Biochemist: The target is phosphohistidine phosphatase SixA from Spongiibacteraceae: MKVVVIRHGEAETNAVSDQARNLTDYGRAQAGLAGECLRRWSIEFDQVWVSPYLRTIQTADAVLQAFQGISIHREETSLLTPDAPAEKVVDRIAEIPDCNLLIVSHQPLVSGLVGIFEYADPRRGPPMSPASMVLLTAETILAGCCRLEWTKHAPYEHQS

The starting minibinder is: SKKDDEEEEGETPEEKKARKARYKKRLSKILKKAHKEAEKTPDPAKLYKKLLKEAAEEFSPSSMLLIAERLAIIIAATVAERNAQ

Folding the sequences together gives this model.
Amino acid sequence: MKVVVIRHGEAETNAVSDQARNLTDYGRAQAGLAGECLRRWSIEFDQVWVSPYLRTIQTADAVLQAFQGISIHREETSLLTPDAPAEKVVDRIAEIPDCNLLIVSHQPLVSGLVGIFEYADPRRGPPMSPASMVLLTAETILAGCCRLEWTKHAPYEHQS
Amino acid sequence: SKKDDEEEEGETPEEKKARKARYKKRLSKILKKAHKEAEKTPDPAKLYKKLLKEAAEEFSPSSMLLIAERLAIIIAATVAERNAQ
Repeated sequence: MKVVVIRHGEAETNAVSDQARNLTDYGRAQAGLAGECLRRWSIEFDQVWVSPYLRTIQTADAVLQAFQGISIHREETSLLTPDAPAEKVVDRIAEIPDCNLLIVSHQPLVSGLVGIFEYADPRRGPPMSPASMVLLTAETILAGCCRLEWTKHAPYEHQS
Repeated sequence: SKKDDEEEEGETPEEKKARKARYKKRLSKILKKAHKEAEKTPDPAKLYKKLLKEAAEEFSPSSMLLIAERLAIIIAATVAERNAQ
């Protein structure tokens, strides 16, 4: 199974609230390119989980443009908000049938999730810039059960 | 009796879901335990052997290759980080 963890694209600094911050035009382009790359690399998803914040919704929308015509269950969840505990996300994943999963969320949670997936330690995740994404593979997606395949930063190509 | 990582004949979908939930809970528990105990163990090799023995009581041989790999990686990484601090 595969899990991809994406931090939302570049976002505006000003809004009526943090939840209402939009992606910048560059942030939308980052997310669109992420989706195109994932499709080109033949990485597909059964489910997409996204934070209810506008910038993460917009990121998920842009990524999923590359997956039009493919049946994907999409879920908005407060488990993925910026201050959410990473352990709760892992516990919730353990309650669903095994699937290929895309997670769209915020720093620091996205680094914490990667750290928990790979090492059972939220402190050991990689740094993640806007629209950074991580691929992990596992027999089942649980704490300490996943192998980190790569970390990629926009524009994703030619990373060494 | 069979272990939670093995399918049972005649399982209903509800029974299979419950069995897989128990399997995931047990696997998560031992991997989290590996991290927690590796933060303080004076003897990582002894910890590894202990946890392998515990896992063999709960999981079938088909799962033990994966579990052995994950335990080794978690223990080694945790000890290395601990020693660097």

Structural biologist: All structures and binding effects here are computed predictions, not experimental findings.

Biochemist: What does K24M/L27D do in the binder's helix 1?

Structural biologist: It comes out far behind the starting design in the prediction. Binder K24 originally forms a salt bridge with target D98, hydrogen-bonds to the I96 backbone and rests against A94 and L142. Binder L27 also meets target L142. The variant has no reliable placement; losing the lysine's charge or putting an acid beside a leucine could each be responsible.

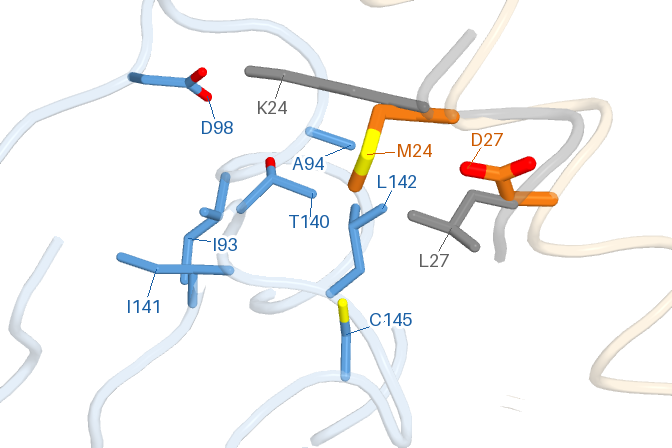
K24M/L27D laid onto the earlier pose near target A94, D98 and L142, with old side chains gray, new ones orange and target residues blue. Each close-up shows one of several predicted models, with close polar atoms joined by dashes; only those that persist from model to model count as bonds in the text.

Biochemist: And S28Q/L31Y, along the same helix?

Structural biologist: This variant also falls far behind. Binder S28 only grazes target L142, while binder L31 lies against target G144 and C145. The larger replacements may crowd that loop, but their position is uncertain and neither can be singled out.

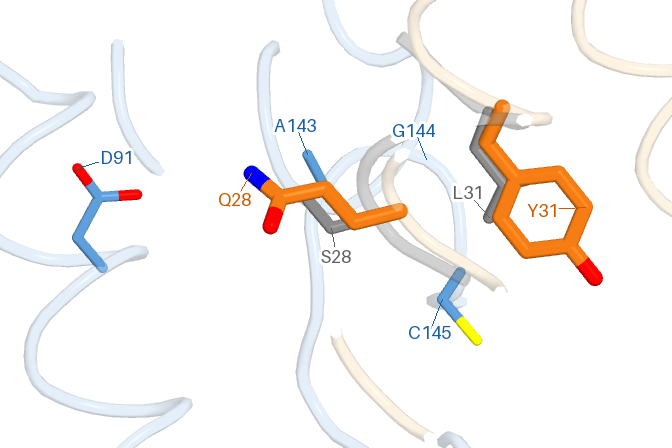
S28Q/L31Y laid onto the earlier pose near target A143, G144 and C145.

Biochemist: How does H35W fare?

Structural biologist: The prediction puts it behind. Binder H35 sits against target A120 and D121, and with tryptophan no dependable arrangement emerges. The larger ring is perhaps too bulky there.

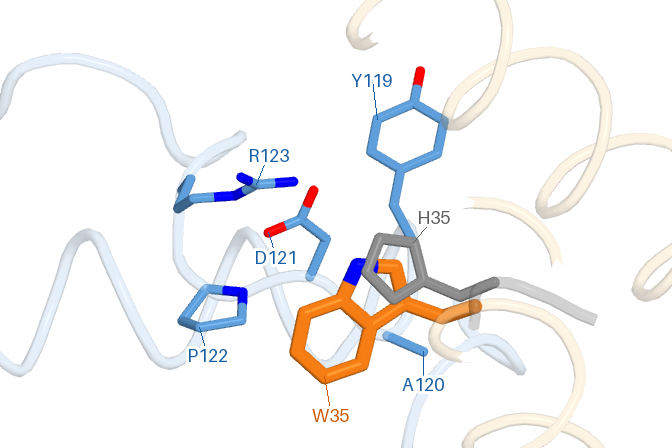
H35W beside target A120, D121 and R123.

Biochemist: What about E39D/I74V, spanning helices 1 and 3?

Structural biologist: It comes out far behind. Binder E39 pairs with target R123, and binder I74 nestles against target Y119 and G144. Each swap removes a carbon, so either side chain might fall short of its partner, though the new geometry is unresolved.

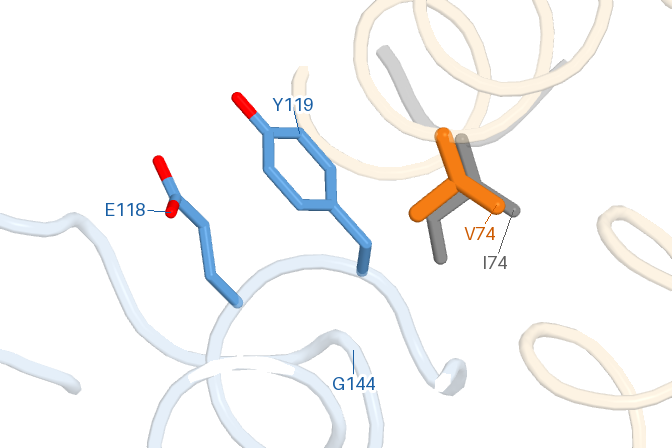
I74V near target E118, Y119 and G144.

Biochemist: What happens with I73A in helix 3?

Structural biologist: It comes out about level, so the starting sequence remains the working design. Binder I73 leans on target Y119, which alanine only brushes. That packing appears dispensable.

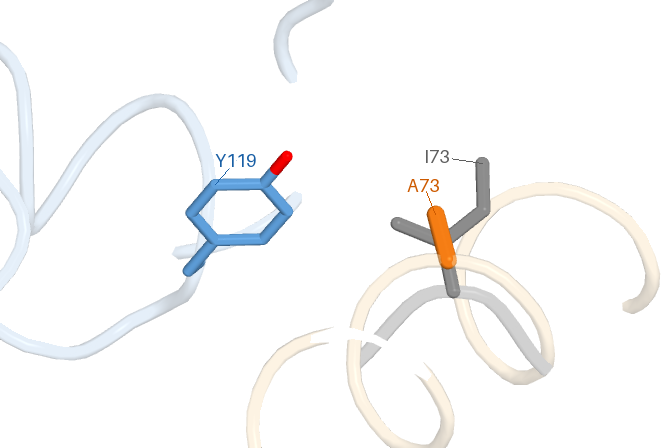
I73A beside target Y119.

Biochemist: And S63K/L66E?

Structural biologist: That pair lands far behind in the prediction, without a trustworthy pose. Binder S63 has no consistent partner, but binder L66 touches target E139. A glutamate there could repel E139, although the added lysine may also contribute.

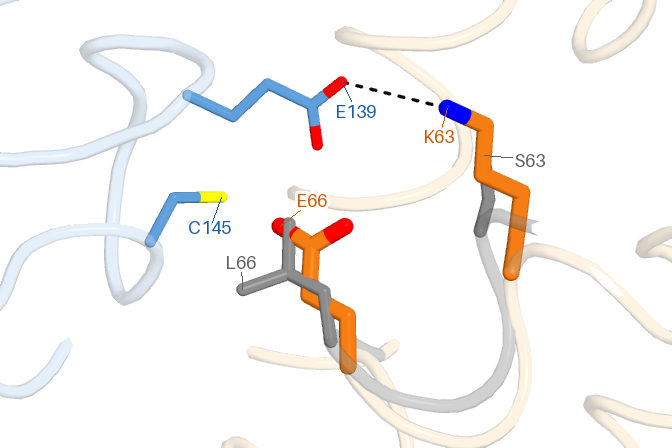
S63K/L66E near target E139 and C145.

Biochemist: How about I73R?

Structural biologist: It comes out far behind. The isoleucine's contact with target Y119 gives way to an uncertain placement. Since alanine is tolerated, arginine's length or charge is a likelier cause than lost packing.

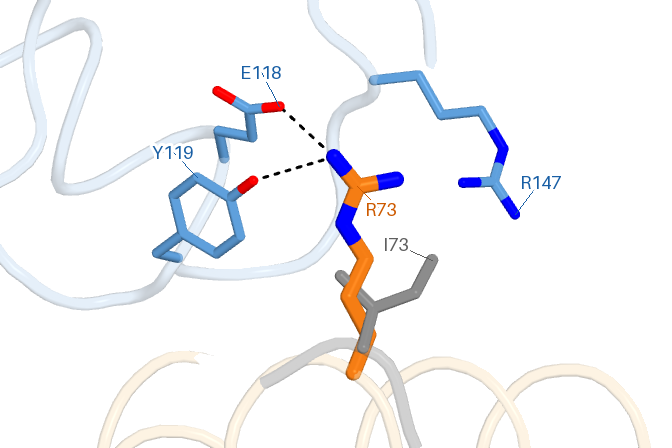
I73R near target E118, Y119 and R147.

Biochemist: What does K24N do?

Structural biologist: This swap falls far behind, leaving no convincing pose. Asparagine is shorter and neutral, so it probably cannot replace the lysine's links to target D98 and the I96 backbone.

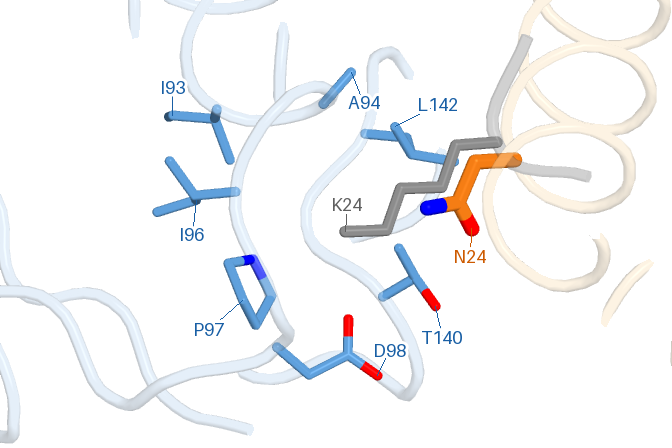
K24N near target A94, I96, D98 and L142.

Biochemist: And R70H/I74L?

Structural biologist: The prediction places it far behind. Binder R70 hydrogen-bonds to the target backbone at E118, G144 and C146 and lies along C145. Histidine is unlikely to span that network, and leucine may fit target Y119 differently from isoleucine. The variant cannot be placed reliably, and the two effects are inseparable.

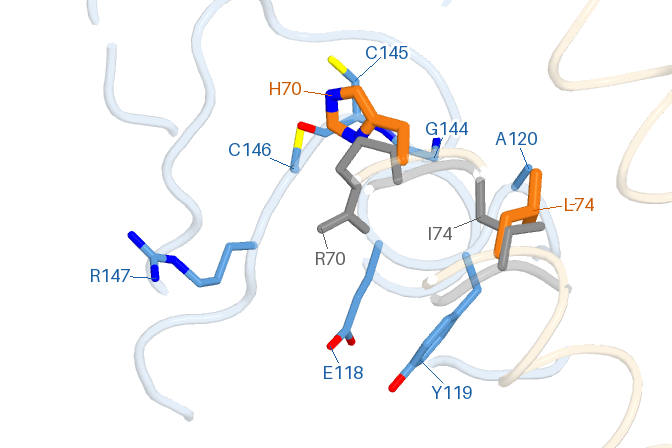
R70H/I74L laid onto the earlier pose near target E118, Y119, G144 and C146.

Biochemist: What about E81A, near the binder's C-terminus?

Structural biologist: It comes out roughly even and is not kept. The salt bridge to target R124 becomes a simple packing contact, while binder Y23 gains a hydrogen bond to target E139. The bridge may matter little, or the new bond may offset its loss.

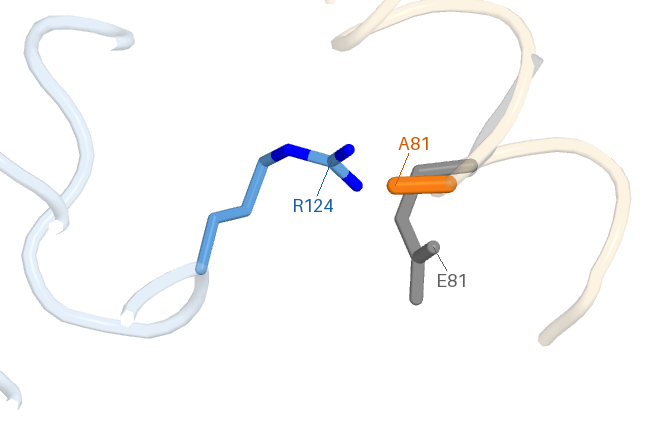
E81A beside target R124.

Biochemist: How does A77D compare?

Structural biologist: It ends up far behind. Binder A77 sits against target Y119, and the aspartate variant has no well-defined pose. Burying a carboxylate against an aromatic ring is plausibly costly, since it must shed water.

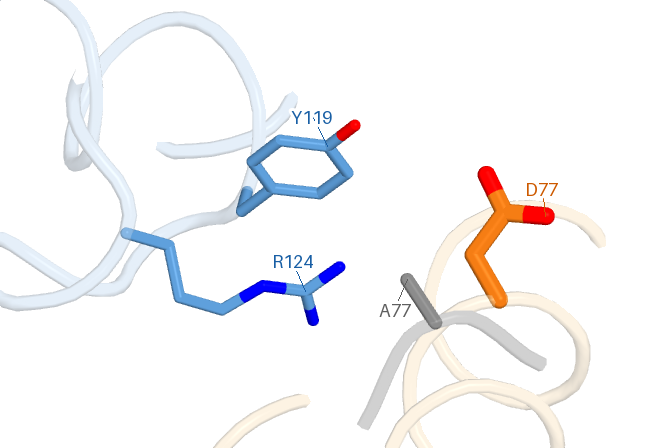
A77D near target Y119 and R124.

Biochemist: What does L31M do?

Structural biologist: It comes out ahead in the prediction and becomes the working design. Leucine rests on target G144 and C145, whereas methionine lightly brushes both, plus A120 and A143. Binder K24 gains contact with target T140, and binder L27 with target C145, while binder L66 loosens from target E139. The flexible, unbranched chain may let helix 1 settle more comfortably.

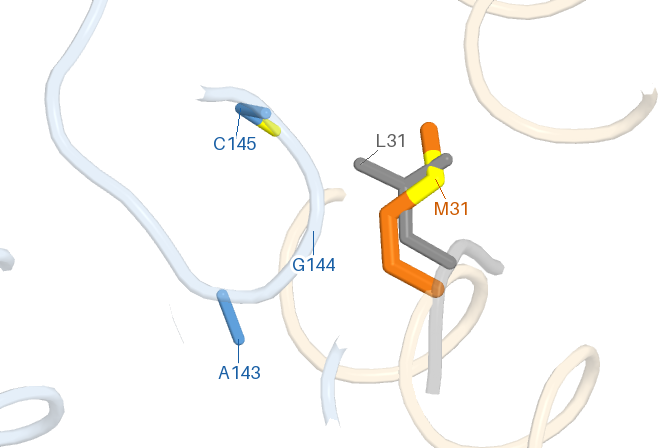
L31M near target A143, G144 and C145.

Biochemist: And T78V on that background?

Structural biologist: It falls far behind the working design. Binder T78 has no steady partner, and valine only skims target R124. Elsewhere, binder K32 loses its salt bridge to target D91, and binder E39 moves away from the like-charged target D121. The lost bridge may matter, but the local contacts do not explain so large a drop.

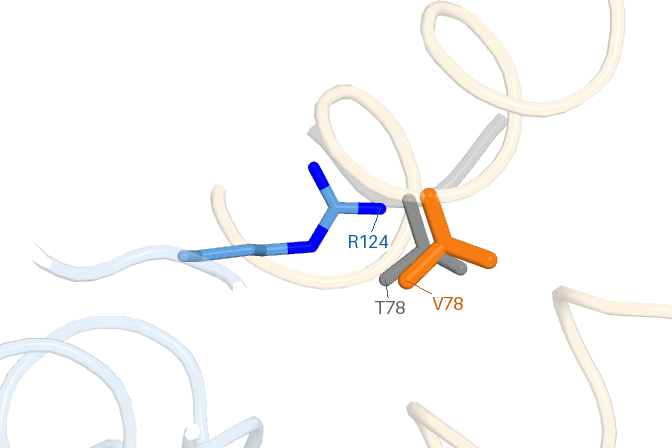
T78V beside target R124.

Biochemist: What about L66F?

Structural biologist: The prediction puts it ahead, and it joins L31M in the working design. Leucine by now scarcely reaches target E139, whereas phenylalanine lies against target C145, which binder M31 also meets more firmly. The ring seems to extend a nonpolar cluster around that cysteine.

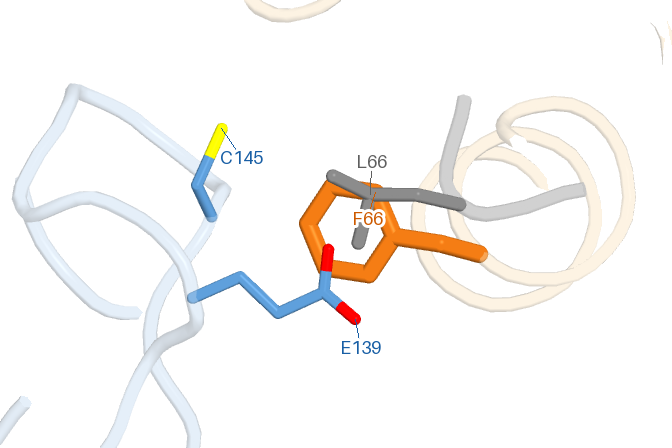
L66F near target E139 and C145.

Biochemist: How does K24E/E39K fare?

Structural biologist: It comes out far behind, with the binder in a different pose. Binder E24 keeps none of the lysine's steady contacts, and binder K39 pairs with target D91 where the glutamate paired with R123. Both reversals would face like charges in the old arrangement, which may explain the shift.

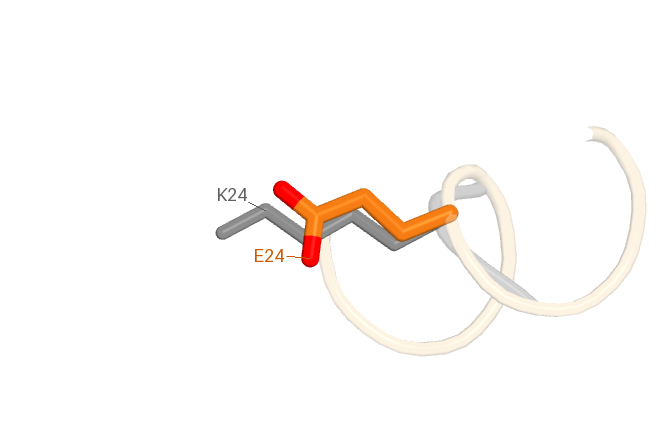
K24E with the old binder laid onto the new pose and no target residue close enough to draw.

Biochemist: And H35A/E81A?

Structural biologist: This variant comes out ahead in the prediction, and both swaps are kept. Binder A35 still touches target A120 but no longer D121, and binder A81 touches target R124 without the salt bridge. R124 now pairs with binder E39 and loses a hydrogen bond to the backbone of binder A77. Trimming the side chains may let those charges meet. E81A alone is level in the starting design, which hints at a role for H35A, but no variant isolates it.

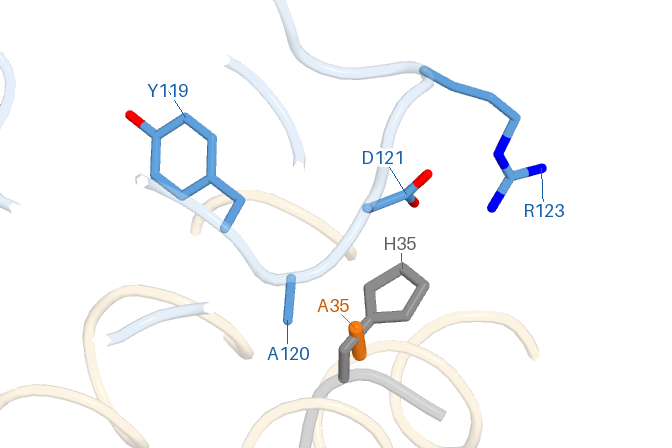
H35A near target A120, D121 and R123.

Biochemist: Which design is best overall?

Structural biologist: L31M/H35A/L66F/E81A comes out far ahead of the start, with a confidently predicted interface. Its sequence is: SKKDDEEEEGETPEEKKARKARYKKRLSKIMKKAAKEAEKTPDPAKLYKKLLKEAAEEFSPSSMLFIAERLAIIIAATVAARNAQ

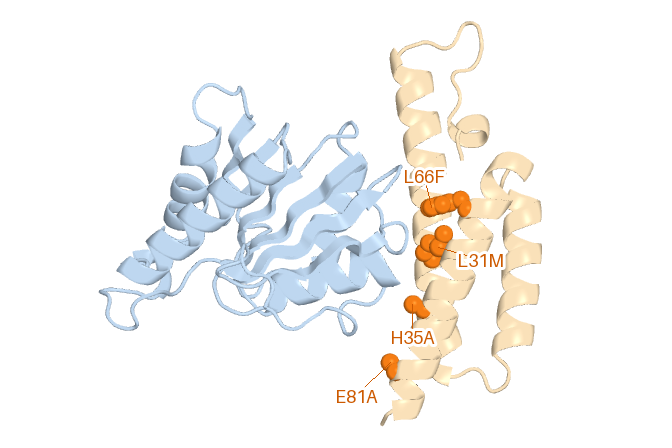
The final complex, with the target pale blue, the binder pale orange and side chains differing from the start as orange spheres.

Biochemist: So what does this target want from a binder?

Structural biologist: The predictions favor long, positive side chains as anchors: binder K24 reaching target D98 and nearby backbone, and binder R70 reaching the target backbone at E118, G144 and C146. Binder K32 pairs with target D91, and binder E39 with target R123 and R124. Of these, only K24 is supported by a swap made alone.

Between them, the favored surface is nonpolar. Binder L27, a flexible M31 and an aromatic F66 gather around target C145, while binder I73, I74 and A77 cover target Y119. Alanine suffices at binder positions 35 and 81, and at 73 in the starting design.

The predictions argue against arginine at binder position 73, aspartate at 77, tryptophan at 35 and, for unclear reasons, valine at 78. They also disfavor variants that shorten the charged anchors or reverse their charges.